# An antibody Fv against a bacterial methyltransferase

The target is a class I SAM-dependent methyltransferase from Oceanospirillales, possibly a single domain of it. The site spans helices, strands and loops, and is rich in charged side chains.

Target sequence: MAFLMASAIVAYTIINGIGPTPTNGRVIRQLDKILPEKADGDVMDLGAGWGRVAIYLARRYLDNRVLAIENCPPVWLVCWIRAKLSGNTNLTVKLGNIYKESLEDAGLVYCYLYPGAMKKLAPQLRFMPPRSVIISNTFSLPDYEVDKTCQAKDVWKSPLYRYRLSQ

Starting antibody: VH: EVQLVESGGGLVQPGGSLRLSCAASGLPIEYREISWVRQAPGKGLEWVSVFDVDDDTDNADSVKGRFTISRDNSKNTLYLQMNSLRAEDTAVYYCARPGDSPDTNVWGQGTTVTVSS VL: DIQMTQSPSSLSASVGDRVTITCRASQSVSNDLNWYQQKPGKAPKLLIYAASRRNSGVPSRFSGSGSGTDFTLTISSLQPEDFAIYYCQEDNADSEIYTFGPGTKVDIK

This is the structural model for those sequences.
């Protein structure tokens, strides 16, 4: 009975716009076009929100550890439940502060953060290994050179910015 | 190196059926968009069927109800089942993966389907 | 539905000529416009993505420009290997199915 109720809550959450929407699916489609085929290190979703992108990354990068960081407890809980139900054993969902996470082992970072957060995060991204990839939804990084840009076909026409760190 | 190789084309009478295969190497096809694109003789390119990143499928209106796209992950192979074939389905059929670089924008060499009495 | 047109439908040119091909979308696709080259009997090959960015390995004589609804592919000095059909393709449709332009055939004069 408890498992049926948990499943109903998750389905209700998805139906009411907490889970994947046509807008989220459209972002994933554009990510597929710009994501590197392989990542040399951990794959991280900084500010994972409801977990849609984190689950996709876990499915895409089966041989990598995927770490999703969310600082808002109720959003984190929804993300954690979705991750458990997805069955992706390489995915860890953590309640935490993105500014305190070590990026030294990260080969790929995805983020969808407001401009102030992007500015605050930008210096710490320099500690990622050489040739690592950063993808930001909507907001660009200050003082980074954009490698590739595309536009998600969502309501907001959200740009995706890709950055490849140099040697 | 990522490669897509189509097979299964041939000559078939109107109303007949044919199944095309697209064998992928260097790339798992699971959770990645992959499509069938066709080109009639002397004509342009037409996207006809897609397997999306969420494992949902869609078909162009011109083939809806007649063509079914499917996938066997253990063989890393995409299929196109074509039923109720018509003369206008005569084309070279390509398996294609969209992307913004040579490593992610990959097309096969095509397989020819001819629908003729 | 996004409808794509190309102009001209065909052209004849000599080696060394500057060639310009235009593409128009029925609604704005921002910079989500690709250019493909297709030679006889071969699969299409991506030349330009995001309206203006050359794909890896594409010669510098190829350039793309435009945004919104009007786009241009330019070949600054036509070479013998450039005789092909060129297609624009929008990458911004609501549907899962993308749309190609009708193509522009570039022939040797």
């Amino acid at each position: 009975m408890a498992f049926l109720m948990a499943s109903a809550i998750v389905a209700y959450t998805i139906i009411n716009g907490i889970g994947p929407t046509p807008t989220n699916g459209r972002v994933i489609r554009q990510l597929d076009k710009i994501l590197p085929e392989k990542a040399d290190g951990d794959v991280m979703d900084l500010g994972a929100g409801w977990g849609r992108v984190a689950i996709y990354l876990a499915r895409r990068y089966l041989d990598n550890r995927v770490l999703a960081i969310e600082n808002c407890p109720p959003v984190w809980l929804v993300c954690w439940i979705r991750a458990k139900l997805s069955g992706n054993t390489n995915l860890t969902v953590k309640l935490g502060n993105i500014y305190k996470e070590s990026l030294e082992d990260a080969g790929l970072v995805y983020c969808y953060l407001y401009p102030g957060a992007m500015k605050k995060l930008a210096p710490q991204l320099r500690f990622m290994p050489p040739r690592s990839v950063i993808i930001s939804n909507t907001f660009s990084l200050p003082d980074y050179e954009v490698d590739k840009t595309c536009q998600a076909k969502d309501v907001w026409k959200s740009p995706l910015y890709r950055y490849r760190l140099s040697q | 190196e990522v490669q897509l190789v189509e097979s299964g084309g041939g000559l078939v009478q109107p109303g007949g059926s044919l199944r095309l295969s697209c064998a992928a190497s260097g790339l798992p096809i699971e959770y990645r968009e992959i499509s069938w694109v066709r080109q009639a003789p002397g004509k342009g390119l037409e996207w006809v069927s897609v397997f999306d990143v969420d494992d949902d499928t869609d078909n162009a209106d011109s083939v809806k109800g007649r063509f079914t796209i499917s996938r066997d992950n253990s063989k890393n192979t995409l299929y196109l089942q074509m039923n109720s074939l018509r003369a206008e389905d005569t084309a070279v059929y390509y398996c294609a993966r969209p992307g913004d670089s040579p490593d992610t924008n990959v097309w096969g060499q095509g397989t020819t389907v001819t629908v003729s009495s | 539905d996004i409808q794509m047109t190309q102009s001209p439908s065909s052209l004849s040119a000599s080696v060394g000529d500057r060639v310009t091909i235009t593409c128009r979308a029925s609604q704005s696709v921002s910079n989500d416009l690709n250019w493909y080259q297709q030679k006889p009997g071969k699969a299409p090959k991506l030349l330009i993505y995001a309206a203006s960015r050359r794909n890896s390995g594409v010669p510098s004589r190829f350039s793309g420009s435009g945004s919104g609804t009007d786009f241009t592919l330019t070949i600054s000095s036509l070479q013998p290997e450039d005789f092909a059909i060129y297609y624009c393709q929008e990458d911004n449709a609501d549907s899962e199915i993308y749309t190609f332009g009708p193509g522009t055939k570039v022939d040797i004069k």

All structures and binding outcomes here are computational predictions, not measurements. Numbering runs sequentially along each chain. Antibody residues are labelled VH or VL, and all others belong to the target. Each round modifies the reference, the best design so far, and its replacements are kept only if the variant does better.

## The VH loops and the target's helices

Round 1 changes VH glycine 26 to aspartate and VH arginine 32 to lysine. The glycine has no stable contact, while the arginine lies against target Arg60 despite their like charges. Computed binding goes down. The aspartate finds no partner, and the lysine stays against Arg60 while forming a salt bridge with Glu37, so the contacts do not explain the loss.

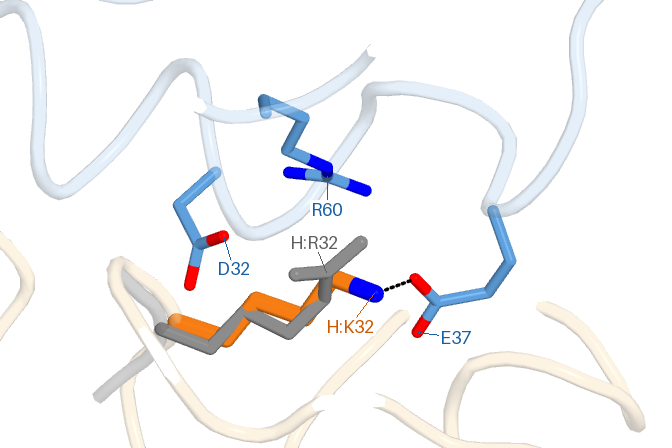
VH arginine 32 (gray) to lysine (orange), with target Asp32, Glu37 and Arg60 (blue). Each close-up shows one of several predicted models, with close polar atoms joined by dashes; the text goes by what most predictions agree on, which may be fewer bonds.

Round 2 changes VH aspartate 54 to leucine and VL asparagine 92 to tyrosine. The aspartate forms a salt bridge with target Arg52, and the asparagine grazes Gln151 and Lys153. The modelled interface improves, making this the reference. The leucine rests on Gly25, Ile28 and Arg29, the tyrosine makes a backbone hydrogen bond to Lys153, and VH Asp52 and VH Asp56 take over from VH Glu33 in pairing with Arg29. Covering nonpolar helix surface may outweigh the lost salt bridge, though either replacement could be responsible.

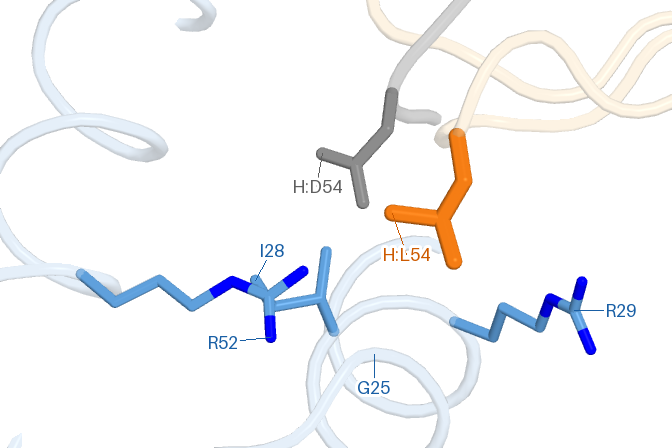
VH aspartate 54 to leucine, with target Gly25, Ile28, Arg29 and Arg52.

Round 3 takes VH aspartate 103 to asparagine and VH threonine 104 to arginine. The aspartate brushes target Glu37, and the threonine sits against Pro36 and Glu37. The modelled interaction gets much weaker. The asparagine changes little, but the arginine pairs with target Asp32 and approaches positive Arg60, while VH Arg97 and VH Glu33 lose their bonds to that aspartate. The newcomer probably displaces better partners.

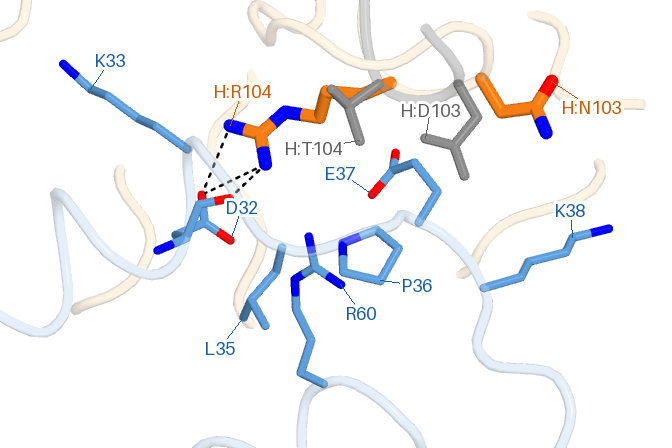
VH aspartate 103 to asparagine and VH threonine 104 to arginine, with target Asp32, Pro36, Glu37 and Arg60.

## Charged contacts across both chains

Round 4 changes VH arginine 97 to lysine and VL asparagine 31 to histidine. The arginine bridges target Asp32 and Glu37, whereas the asparagine only skims Lys148 and Thr149. Computed binding drops sharply. The antibody cannot be placed reliably, so its new contacts are unknown.

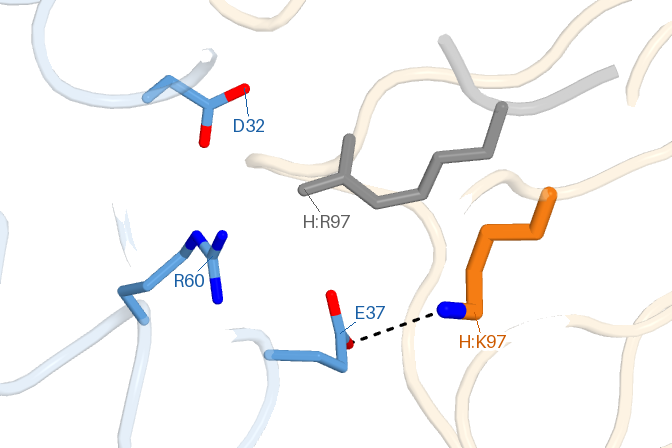
VH arginine 97 to lysine, with target Asp32, Glu37 and Arg60.

Round 5 combines VH arginine 97 to lysine with VL aspartate 94 to phenylalanine. That aspartate pairs with target Arg26 and leans on Lys153. Again the modelled interface deteriorates badly, leaving no trustworthy arrangement. The shared lysine is the likely cause, although it is never tested alone: its single amino group may not span two carboxylates as arginine's broad guanidinium can.

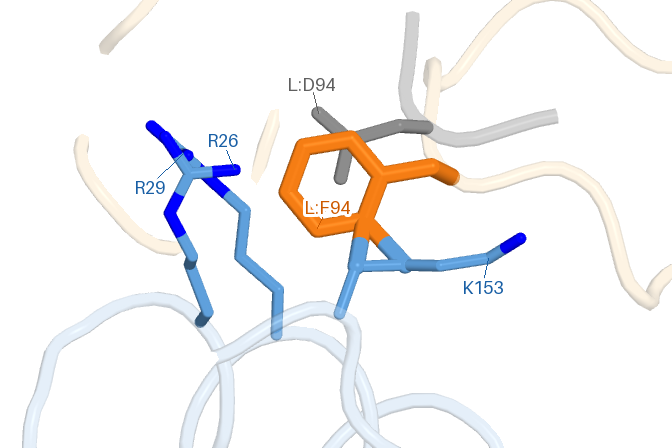
VL aspartate 94 to phenylalanine, with target Arg26, Arg29 and Lys153.

Round 6 changes VH aspartate 52 to lysine and VH aspartate 100 to glycine. The first aspartate pairs with target Arg29; the second pairs with Lys148 and makes backbone hydrogen bonds to Lys33 and Arg162. The modelled interaction weakens. Both new residues keep only glancing contact, and losing two salt bridges to a positive surface plausibly accounts for the decline.

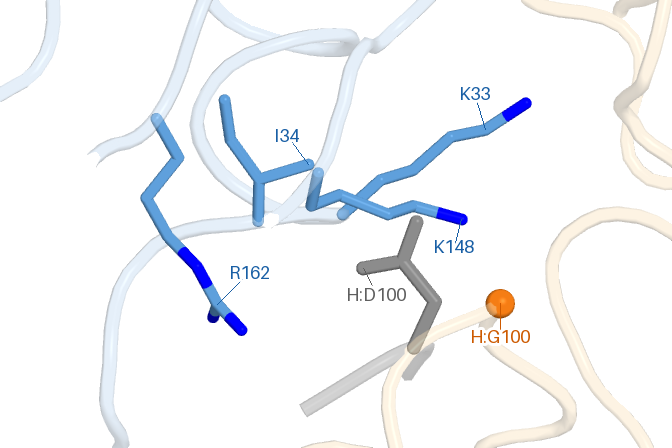
VH aspartate 100 to glycine, with target Lys33, Lys148 and Arg162.

Round 7 changes VH valine 53 to tyrosine, VL asparagine 31 to leucine, VL aspartate 32 to glutamine and VL glutamate 96 to glutamine. The valine nestles among target Ile28, Arg29, Asp32 and Tyr56, the aspartate pairs with Lys148, and the other two make little contact. Computed binding falls steeply, and no dependable complex emerges. Tyrosine may overcrowd the valine's niche, but the lost charges could also matter.

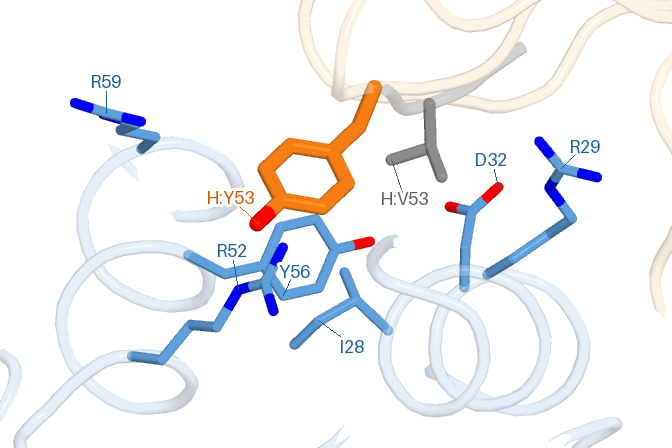
VH valine 53 to tyrosine, with target Ile28, Arg29, Asp32 and Tyr56.

Round 8 takes VL asparagine 31 to tyrosine and VL aspartate 94 to glutamate. The asparagine skims target Lys148 and Thr149, and the aspartate meets Arg26 and Lys153. The modelled interface deteriorates. Glutamate preserves both contacts, tyrosine has no lasting partner, and VL Asp91 gains a salt bridge to Lys148, leaving no evident reason for the decline.

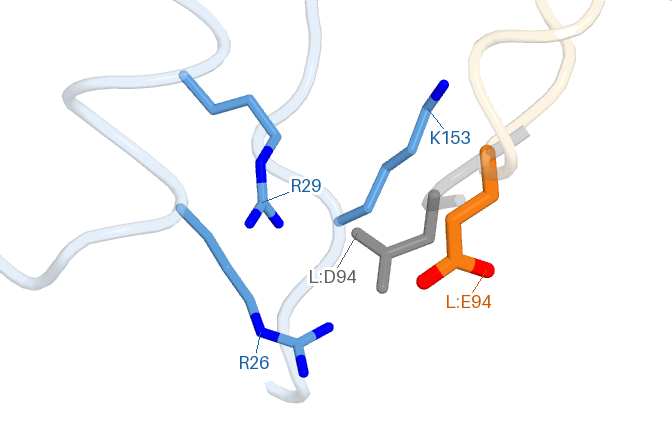
VL aspartate 94 to glutamate, with target Arg26, Arg29 and Lys153.

Round 9 changes VH arginine 32 to glutamate, VH aspartate 100 to tyrosine, VH proline 102 to tyrosine and VL aspartate 32 to glutamate. The arginine engages target Glu37 and Arg60, both aspartates pair with Lys148, and the proline grazes Arg164. The modelled interaction becomes far weaker, with no reliable placement. Reversing a charge beside Glu37 and adding two bulky rings are both plausible causes.

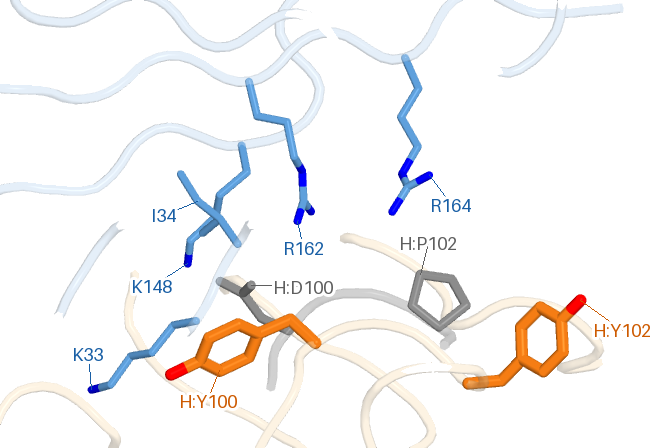
VH aspartate 100 and VH proline 102 to tyrosine, overlaid on the earlier design's pose, with target Lys33, Lys148, Arg162 and Arg164.

## Around target Asp32 and the VL loops

Round 10 changes VH glutamate 33 to serine and VL aspartate 32 to asparagine. The glutamate makes a backbone hydrogen bond to target Asp32, with their negative charges close together, and the VL aspartate pairs with Lys148. Computed binding goes up, and the variant becomes the reference. Serine keeps the backbone bond and adds another hydrogen bond to target Asp32. Asparagine lies against Lys148 and bonds to the Thr149 backbone, while VL Asp91 shifts its salt bridge from Lys33 to Lys148. Relieved repulsion probably contributes, though neither replacement is isolated.

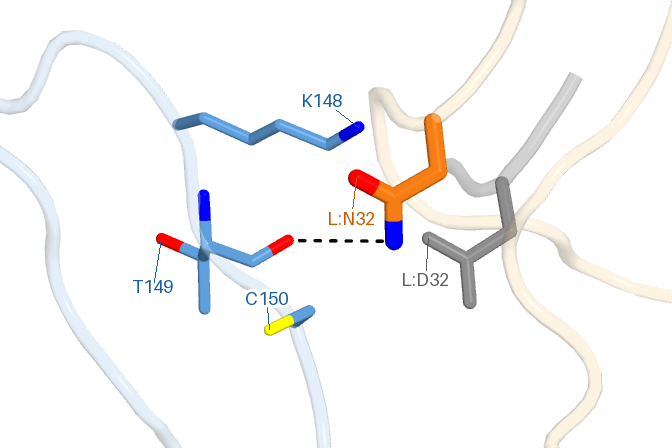
VL aspartate 32 to asparagine, with target Lys148, Thr149 and Cys150.

Round 11 takes VL aspartate 94 to glutamate and VL tyrosine 98 to phenylalanine. The aspartate now bonds to target Gln30 and rests on Lys153, and the tyrosine brushes Lys33. Computed binding is essentially unchanged, so the reference stays. Glutamate pairs with Arg26 and bonds to the Lys153 backbone, while phenylalanine makes no stable contact. The new contacts may merely offset those surrendered.

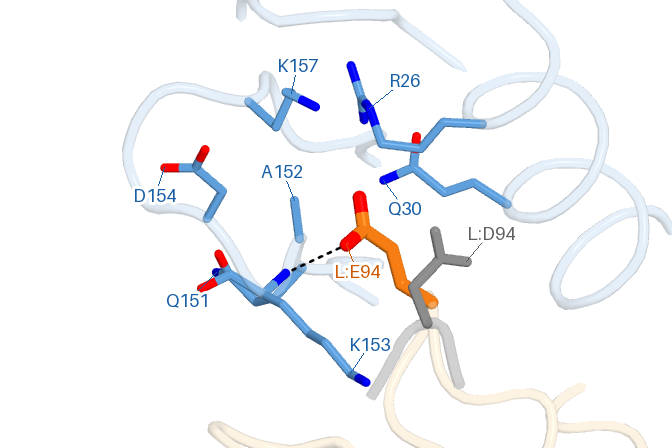
VL aspartate 94 to glutamate, with target Arg26, Gln30, Ala152 and Lys153.

Round 12 makes four VL replacements: asparagine 31 to threonine, alanine 93 to serine, aspartate 94 to asparagine and glutamate 96 to histidine. In order, the old residues graze target Asp147 and Thr149, make a backbone bond to Lys33, contact Gln30 and Lys153, and skim Arg29. The modelled interaction gets stronger, giving a new reference. Histidine lies against Arg29 and hydrogen bonds to it, while the other three touch the target lightly. Elsewhere, VL Gln27 bonds to Lys153, VL Tyr49 bonds to Asp147, and VL Asn32 switches from Thr149 to Gln151. The gain may reflect the histidine or this wider resettling.

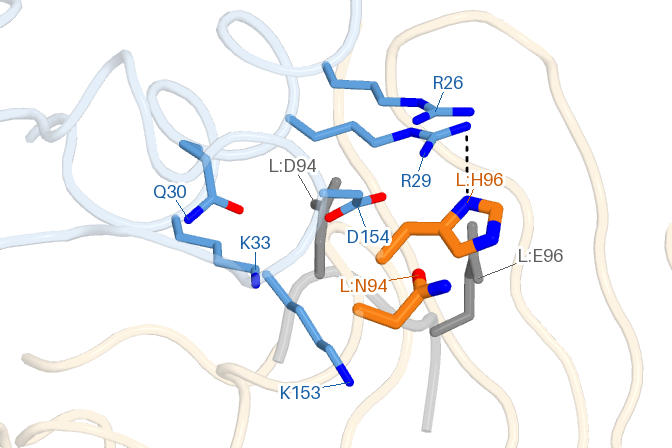
VL aspartate 94 to asparagine and VL glutamate 96 to histidine, with target Arg29, Gln30, Lys33 and Lys153.

## The target's strands and the flanks of the site

Round 13 changes VH aspartate 100 to tyrosine, VH aspartate 103 to lysine, VL glutamine 27 to tryptophan and VL serine 93 to glutamine. The first aspartate bridges target Lys148 and Arg162, the second rests on Glu37, and both VL residues meet Lys153. The modelled interface deteriorates severely. Lysine and tryptophan find no steady partners, and the new glutamine makes a backbone bond to Lys33. Tyrosine bonds to target Asp32, which loses its salt bridge to VH Arg97. The broken charge pairs probably outweigh the new hydrogen bonds.

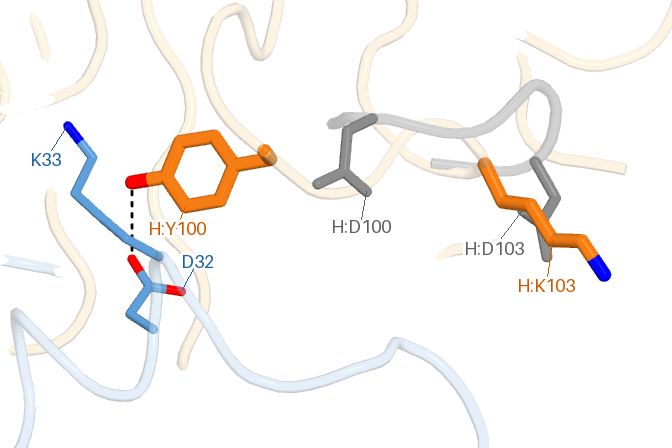
VH aspartate 100 to tyrosine and VH aspartate 103 to lysine, with the old binder overlaid on the new pose beside target Asp32 and Lys33.

Round 14 turns VH tyrosine 31, VH arginine 32 and VL histidine 96 to tryptophan, and VL arginine 53 to histidine. The VH pair contacts target Arg59, Glu37 and Arg60, and VL His96 holds Arg29. VL Arg53 pairs with Glu145 and bonds to the backbone of Val146 and Asp147. Computed binding goes far down, and the complex cannot be modelled with confidence. Three large rings may not fit, and both arginines' salt bridges are forfeited.

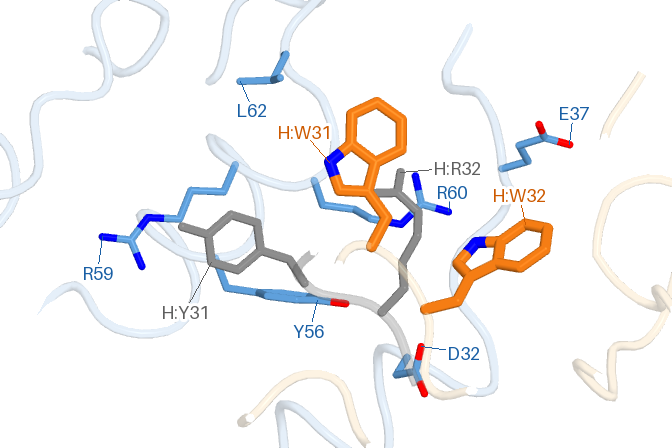
VH tyrosine 31 and VH arginine 32 to tryptophan, with target Glu37, Tyr56, Arg59 and Arg60.

Round 15 changes VH serine 33 to threonine, VH aspartate 100 to asparagine, VL tyrosine 49 to phenylalanine and VL serine 93 to arginine. These respectively bond to target Asp32, bridge Lys148 and Arg162, bond to Asp147, and graze Lys153. The modelled interaction gets much weaker. Threonine and arginine keep their predecessors' contacts, but asparagine loses both salt bridges and phenylalanine lacks the hydroxyl for Asp147, though each touches Lys148. VL Arg53 also loses its pairing with Glu145. Similar shape apparently cannot substitute for charge and hydrogen bonding.

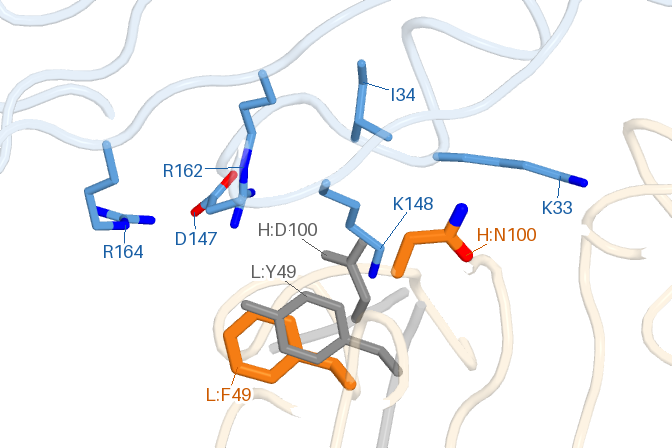
VH aspartate 100 to asparagine and VL tyrosine 49 to phenylalanine, with target Asp147, Lys148 and Arg162.

## The whole interface

The best design comes from round 12 and carries the replacements of rounds 2, 10 and 12. Its computed binding is far stronger than at the start, and its interface is confidently predicted.

Final antibody: VH: EVQLVESGGGLVQPGGSLRLSCAASGLPIEYRSISWVRQAPGKGLEWVSVFDVLDDTDNADSVKGRFTISRDNSKNTLYLQMNSLRAEDTAVYYCARPGDSPDTNVWGQGTTVTVSS VL: DIQMTQSPSSLSASVGDRVTITCRASQSVSTNLNWYQQKPGKAPKLLIYAASRRNSGVPSRFSGSGSGTDFTLTISSLQPEDFAIYYCQEDYSNSHIYTFGPGTKVDIK

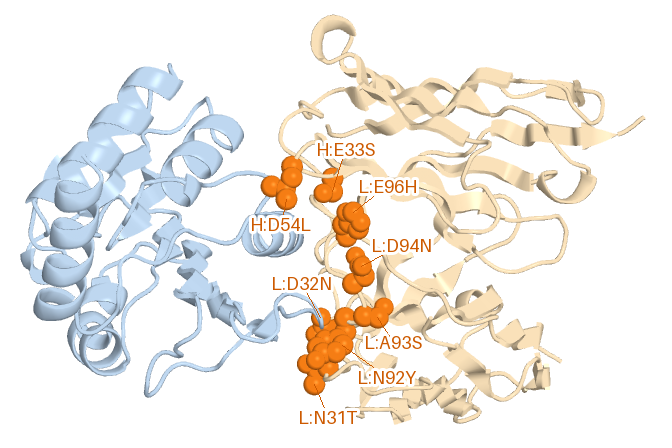
The final complex, with the target pale blue, the antibody pale orange and side chains that differ from the start as orange spheres.

The predictions favor matching this target's charges locally. That means arginine at VH 97 for target Asp32 and Glu37, arginines at VH 32 and VL 53 for Glu37 and Glu145, aspartate at VH 100 for Lys148 and Arg162, and aspartates at VH 52 and VH 56 for Arg29. They also favor aliphatic side chains at VH 53 and VH 54 over Ile28, a small hydroxyl side chain at VH 33, and hydrogen bonding from VL Asn32, VL Tyr49, VL Tyr92 and VL His96.

Because replacements always come in groups, these individual preferences remain inferences. The predictions argue against removing the charge at VH 100, replacing VH Arg97 or competing for its partners, and forcing large rings into positions that are already well paired.